The target is a high-affinity nitrate transporter from the daisy family, Asteraceae, and the sequence used may be just one domain of it.

Target sequence: METHPSLLLLLVLSCFATASYAHNVHLSALNQSLIVSTSTTPGEVLKAGVDQVNISWSYNQSFPAGTDTNYTTVEVKLCYAPVSQAGRDDRKTDDALDNDKTCPFDITEAPYKRSNNSFVWTVPQDTPTATYFVRIFAIYNKHEKGYGQSTDALKTTSLFQVDGIVSEEKEVSAALPAFGGSFGYGYAWLLMLFLVYI

Starting binder, an 80-residue minibinder: SLQALKDQLLLIKNNRKIVAKEKAQRQQLAERLRNQGRPPTPKQQKLIAKYEQEQKYDAAELQAIQKVEQELERQIAAAQ

In silico complex, binder last:
């Protein structure tokens, strides 16, 4: 076990480089070693930038006691439900995590604890209108080693909706003249024309 | 279970309402850009194209929702 420090560093770097080249973690190969839940209720619509979700997670006791020995951190992610992925290549599921676009948003990162985990998440204002669930990866050495999610394997239960219209309205309003409302749309442009002809 | 199927059906019906509302709002946003009283700028043309593409995605999502809703209704009927 005792080795020259530069040999140990080279072996660690070689292992990382080799794992990176051969590495594309597949979700189907990971233990579902975490239990994840959210405070959302059926029919609840969350307003982006306003509403909060209490996210909780723990070790899945159906797995052997040593399964999580090396877990160091968790990454909590927001994921599209299948109905919100329909016809959208930019959201497409892939079992190979490097290619997977299901979970493009980071909620938080925290040290791993086996139990008593919670996070009060405020839905970011720029969250797109869609149906979502939460997935949490257990990380060791920068690699996913296990996960859990707030929904079942078919992604049919415990989903929640986000209304992101506020960010889209702001985007359009920012692209229009200051008097671009329904009463005054185009009005500033017409005034400019009148000034030119007077 | 039957209750689980009914809970899923409620969620999918609410998803349909939200996506239909979003599709209509995106149509309205594109119309606001077109009806500003002058030709759209190149930046505004990109936003119009974005919201028209998003409406196509919303239409595809509504079709997917309808298929899921119909299947859930069949499963609920079979479980009763």
């Amino acid at each position: 076990m005792e080795t020259h420090p530069s040999l140990l560093l080279l072996l660690v770097l070689s292992c990382f480089a080799t794992a990176s080249y051969a590495h594309n973690v597949h979700l189907s190969a990971l233990n579902q070693s975490l239990i994840v839940s959210t405070s959302t209720t059926p029919g609840e619509v969350l307003k982006a930038g306003v509403d909060q979700v209490n996210i909780s997670w723990s070790y899945n006791q159906s797995f052997p006691a040593g399964t999580d020995t090396n877990y160091t951190t968790v990454e909590v992610k927001l994921c599209y439900a299948p109905v919100s992925q329909a016809g959208r290549d930019d959201r497409k599921t892939d079992d190979a995590l490097d290619n997977d676009k299901t979970c493009p948003f980071d909620i938080t990162e925290a040290p791993y604890k086996r139990s008593n985990n919670s996070f009060v998440w405020t839905v970011p204002q720029d969250t797109p209108t869609a149906t979502y669930f939460v997935r949490i990866f257990a990380i060791y050495n920068k690699h996913e080693k296990g996960y859990g999610q707030s929904t079942d394997a078919l992604k049919t239960t415990s989903l929640f909706q986000v209304d992101g219209i506020v960010s889209e309205e702001k985007e359009v309003s920012a692209a229009l003249p200051a008097f671009g409302g329904s009463f005054g749309y185009g009005y500033a442009w017409l005034l400019m024309l009148f000034l030119v002809y007077i | 279970s039957l209750q689980a199927l009914k809970d899923q059906l409620l969620l999918i019906k609410n998803n349909r309402k939200i996506v239909a509302k979003e599709k209509a709002q995106r149509q309205q946003l594109a119309e606001r850009l077109r009806n500003q009283g002058r030709p759209p700028t190149p930046k505004q043309q990109k936003l119009i194209a974005k919201y028209e593409q998003e409406q196509k995605y919303d239409a595809a999502e509504l079709q997917a929702i309808q298929k899921v809703e119909q299947e859930l209704e069949r499963q609920i009927a079979a479980a009763q």

The site on the target combines strand residues, including Val45, Thr131, Gln161 and Asp163, with helical Val83 and loops carrying Gly43, Arg88 and Glu168. The binder meets it with two helices. Each trial makes one swap in the parent, the best design so far. All structures and changes in binding here come from computation rather than measurement.

Trial 1. True or false: N35L is expected to cost the binder some binding.

Prediction: False; binding is retained. Asn35, on the binder's first helix, only grazes target Tyr185, and leucine finds no lasting partner, so there seems little to lose here. The parent stays.

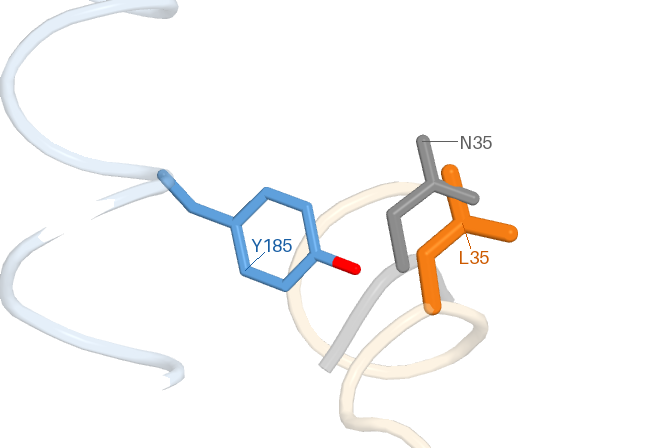
N35L beside target Tyr185, with the old side chain gray, the new one orange and the target's residues blue. Each close-up shows one of several predicted models, with close polar atoms joined by dashes; the discussion ignores those that don't recur across predictions.

Trial 2. Is Y57D predicted to be affinity-enhancing, affinity-reducing or affinity-neutral?

Prediction: Strongly affinity-reducing. Tyr57, on the binder's second helix, rests against target Arg88. Aspartate could in principle pair with that arginine, but the variant cannot be placed reliably on the target. This parent probably depends on the ring's broad contact, and tyrosine stays.

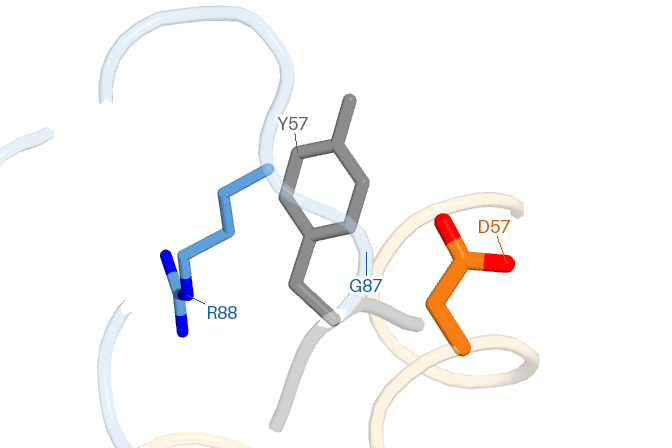
Y57D with target Gly87 and Arg88.

Trial 3. After E54Y, does the modelled binder bind more or less avidly?

Prediction: Apparently neither. Binder Glu54, on the second helix, gives up a salt bridge to target Arg88, and tyrosine merely brushes target Glu168. A new hydrogen bond from binder Arg32 to target Ser173 may compensate, or the bridge may be worth little. The swap is set aside.

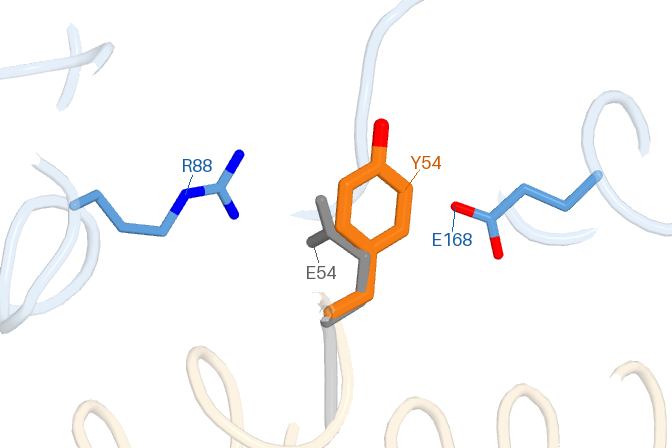
E54Y with target Arg88 and Glu168.

Trial 4. If we make I18V, do we lose predicted affinity?

Prediction: No, we gain it. At this first-helix position, isoleucine and valine both lie against target Val45 and Gln161, so the contacts do not explain the gain. Valine, one carbon smaller, may fit more comfortably. I18V is carried forward.

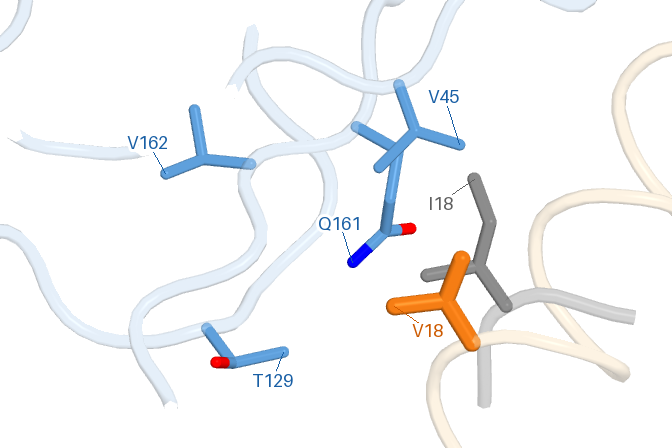
I18V among target Val45, Thr129, Gln161 and Val162.

Trial 5. Would you expect E22H to weaken or strengthen the binder's grip?

Prediction: Neither; the grip is essentially unchanged. Binder Glu22, on the first helix, hydrogen-bonds to target Thr129 but sits near the like charge of target Glu168. Histidine removes that repulsion, still touches Thr129 and hydrogen-bonds to target Asp163 instead. Losses elsewhere may offset this: binder Gln8 leaves target Thr156, and binder Leu11 trades target Leu159 for Pro42. Glutamate stays.

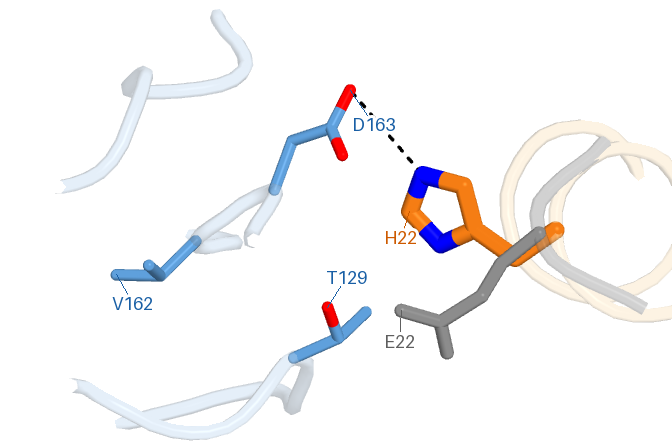
E22H with target Thr129, Val162 and Asp163.

Trial 6. Is the design a worse binder than its parent after Y57T, as modelled?

Prediction: Yes, it binds far worse. Binder Tyr57 lies against target Gly87 and Arg88 in this parent, and with threonine no trustworthy bound arrangement emerges. As with aspartate, a short side chain seems unable to replace the ring in this setting. The swap is dropped.

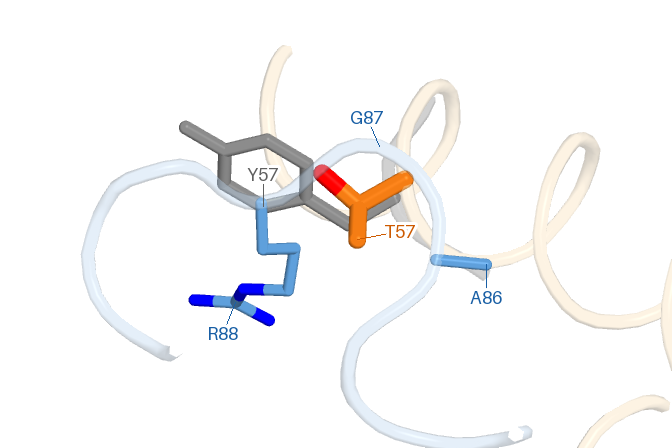
Y57T, laid onto the earlier design's pose, with target Ala86, Gly87 and Arg88.

Trial 7. True or false: N15A is expected to cost the binder some binding.

Prediction: False; it gains a great deal. Binder Asn15, on the first helix, presses against target Thr131 and hydrogen-bonds to it, whereas alanine only skims Thr131 and target Gln161. New packing appears elsewhere: binder Ile12 and Val68 reach target Val83, and binder Asn14 reaches target Val45. The smaller residue probably lets both helices settle closer, outweighing the lost hydrogen bond. N15A joins I18V in the parent.

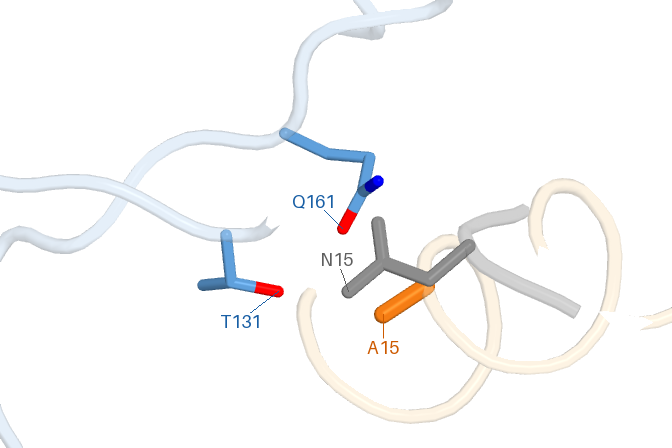
N15A with target Thr131 and Gln161.

Trial 8. How would you categorise Y57D in this parent: predicted to enhance affinity, reduce it or leave it alone?

Prediction: Affinity-neutral. Binder Asp57 keeps tyrosine's contact with target Arg88 and adds a salt bridge to it. The binder shifts, and its Arg32 takes over from its Arg26 in pairing with target Glu168. The swap that was so costly in trial 2 is now tolerated, perhaps because the improved first helix holds the binder in place. With no gain, Tyr57 stays.

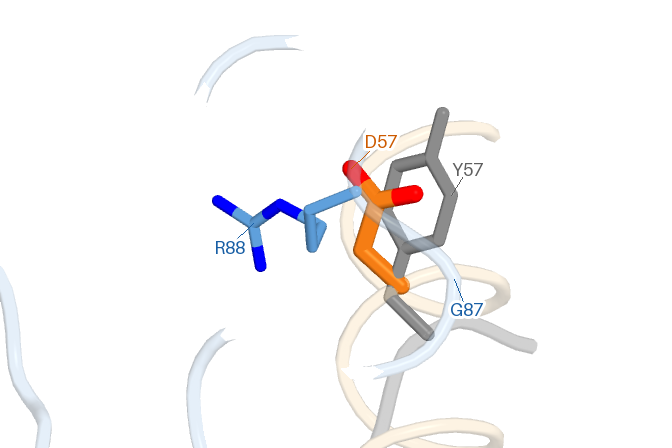
Y57D beside target Gly87 and Arg88.

Trial 9. After A15E, does the modelled binder bind more or less avidly?

Prediction: Much less avidly, it seems. Glutamate restores a hydrogen bond to target Thr131, which alanine hardly reaches, but binder Leu11 loses target Phe160 and binder Asn14 loses target Val45. A longer, charged side chain probably props the helix away from these nonpolar partners. Alanine stays.

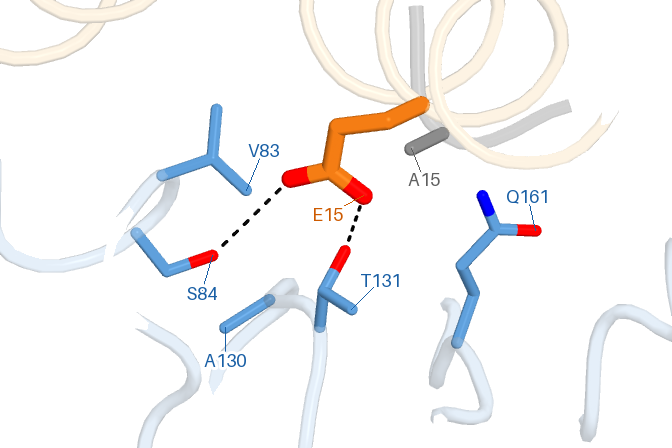
A15E among target Val83, Ser84, Ala130, Thr131 and Gln161.

Trial 10. If we make Y51R, do we lose predicted affinity?

Prediction: Yes, affinity falls. Binder Tyr51, on the second helix, lies against target Glu168 and Val172 and hydrogen-bonds to target Glu171 and the Glu168 backbone. Arginine might seem suited to this acidic stretch, yet it makes no lasting contact. The binder shifts, and its Leu29 and Leu33 lose target Glu168 and Val172, respectively. The ring's shape apparently matters more than an opposite charge, and the parent is kept.

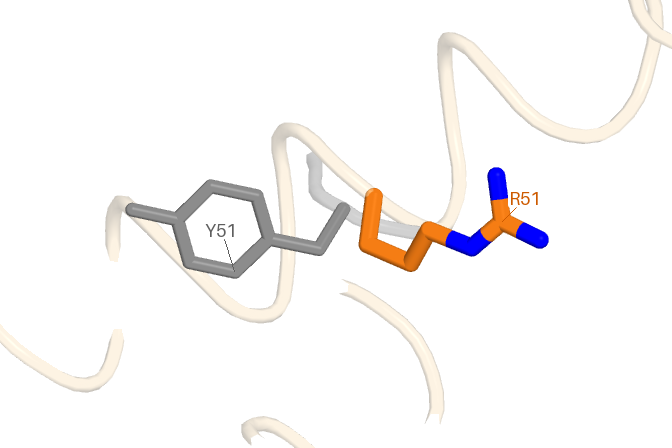
Y51R, with the old binder laid onto the new pose and no target residue near enough to draw.

Trial 11. Would you expect A15M to weaken or strengthen the binder's grip?

Prediction: It weakens it greatly. Methionine fits against target Val83, Thr131 and Gln161, making more contact than alanine does. However, binder Leu10, Leu11 and Ile12 lose target Pro42, Phe160 and Val83, respectively. Polar, charged and nonpolar residues have all fared much worse than alanine here, which points to size as the problem. The swap is dropped.

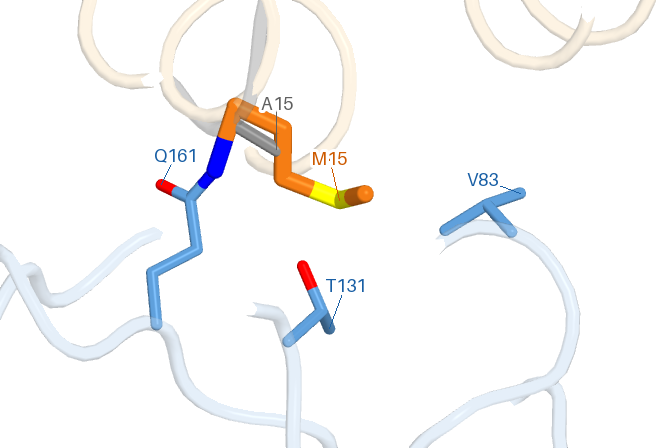
A15M with target Val83, Thr131 and Gln161.

Trial 12. Is the design a worse binder than its parent after L10E, as modelled?

Prediction: No, it binds about the same. Leucine and glutamate at this first-helix position both rest on target Pro42 and Gly43. Glutamate's carbon stem may supply the contact while its charge stays in water. The parent keeps leucine.

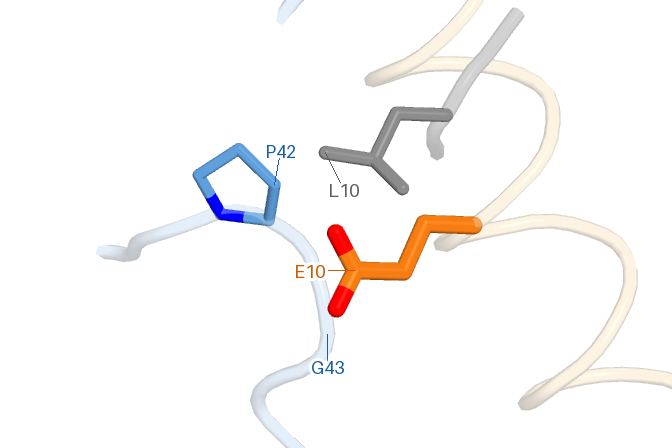
L10E with target Pro42 and Gly43.

Trial 13. True or false: A64E is expected to cost the binder some binding.

Prediction: False; binding is retained. Binder Ala64, on the second helix, touches target Val83. Glutamate keeps that contact and extends to target Ala86, while binder Leu10 loses target Pro42. There appears to be room for a larger residue but no net reward, so alanine stays.

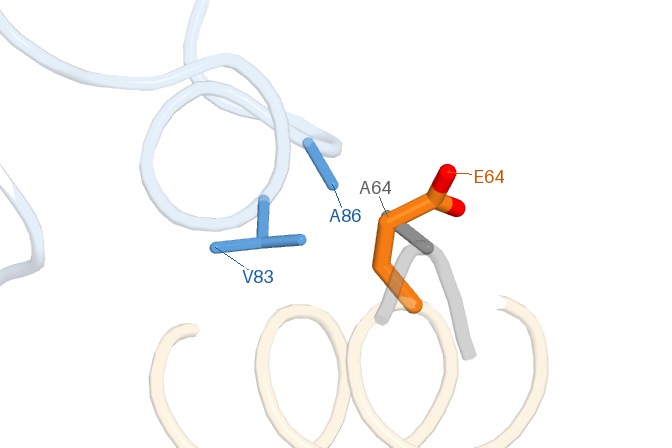
A64E with target Val83 and Ala86.

Trial 14. Is R26Y predicted to be affinity-enhancing, affinity-reducing or affinity-neutral?

Prediction: Affinity-enhancing. Binder Arg26, on the first helix, forms a salt bridge with target Glu168, whereas tyrosine leans on target Val166. The binder shifts, bringing its Leu11 to target Gly43 and its Leu47 to target Glu169, while losing contacts that include its Gln44 hydrogen bond to the backbone of target Ala175. Covering a nonpolar valine may be worth more than the charge pair, though the shift could also contribute. R26Y is carried forward.

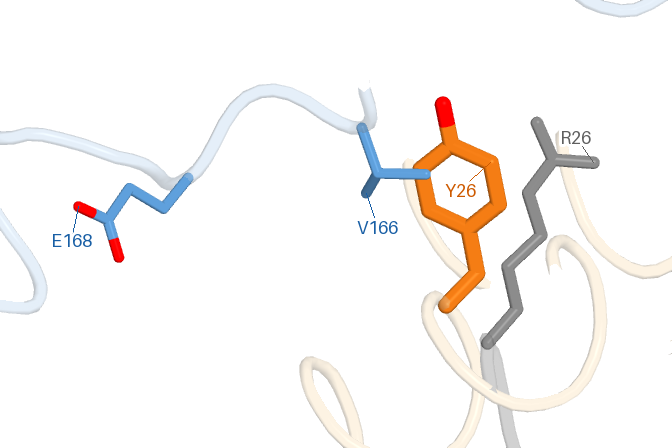
R26Y with target Val166 and Glu168.

Trial 15. After N14Q, does the modelled binder bind more or less avidly?

Prediction: Apparently neither; binding looks unchanged. Binder Asn14, on the first helix, hydrogen-bonds to the backbone of target Gly43 and touches target Val45. The longer glutamine touches both without that bond, while binder Leu10 regains target Pro42 and binder Leu11 leaves Gly43. These exchanges seem to cancel, and asparagine stays.

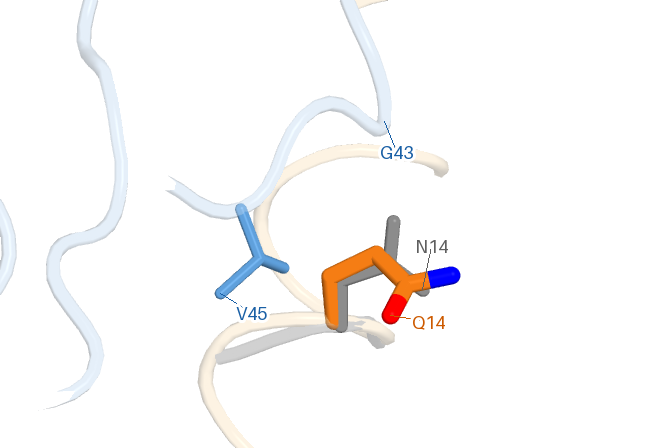
N14Q with target Gly43 and Val45.

Trial 16. If we make I65G, do we lose predicted affinity?

Prediction: No, affinity is kept. Binder Ile65, on the second helix, sits against target Val83, which glycine scarcely reaches. Binder Val68 also loses Val83 and binder Asn14 loses target Val45, while binder Ala15 settles onto target Gln161. The contacts do not readily explain this tolerance, especially as glycine tends to destabilise helices. The parent stays.

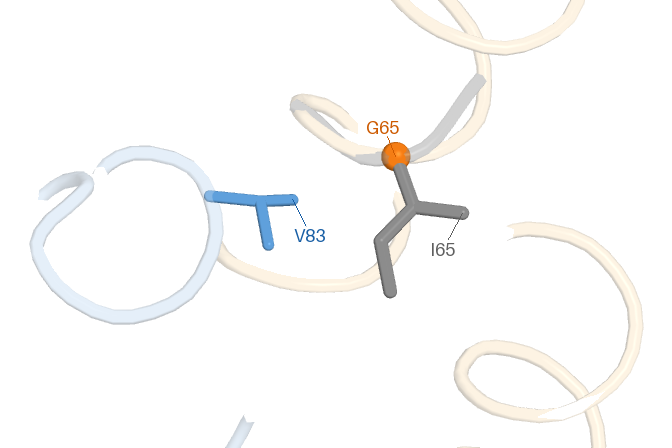
I65G with target Val83.

The best design in the series carries I18V, N15A and R26Y. It is predicted to bind far better than the starting binder, with a confidently modelled interface.

Final sequence: SLQALKDQLLLIKNARKVVAKEKAQYQQLAERLRNQGRPPTPKQQKLIAKYEQEQKYDAAELQAIQKVEQELERQIAAAQ

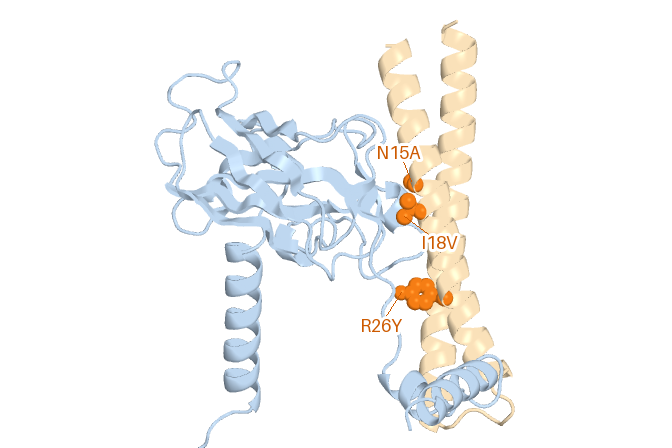
The whole final complex, with the target pale blue, the binder pale orange and side chains that differ from the start as orange spheres.

The predictions favor a binder whose first helix lies close against the target's strands. That means a small residue at binder position 15, with alanine the best tried, and valine over isoleucine at 18, facing target Val45 and Gln161. At binder position 26, tyrosine against target Val166 is preferred to a salt-bridging arginine. Binder Leu11 on target Leu159 and Phe160, and binder Lys21 paired with target Asp163, also belong to this face, though neither is varied.

On the second helix, the predictions favor tyrosine at 57 against target Arg88, with aspartate tolerated only in a stronger parent. Tyrosine also beats arginine at 51, although it is not among the final design's contacts. Binder positions 61, 64, 65 and 68 surround target Val83, and the swaps tried at 64 and 65 make little difference, as do those at 10, 14, 22, 35 and 54. Above all, the predictions advise against bulk at binder position 15, even when it brings a hydrogen bond or extra packing of its own.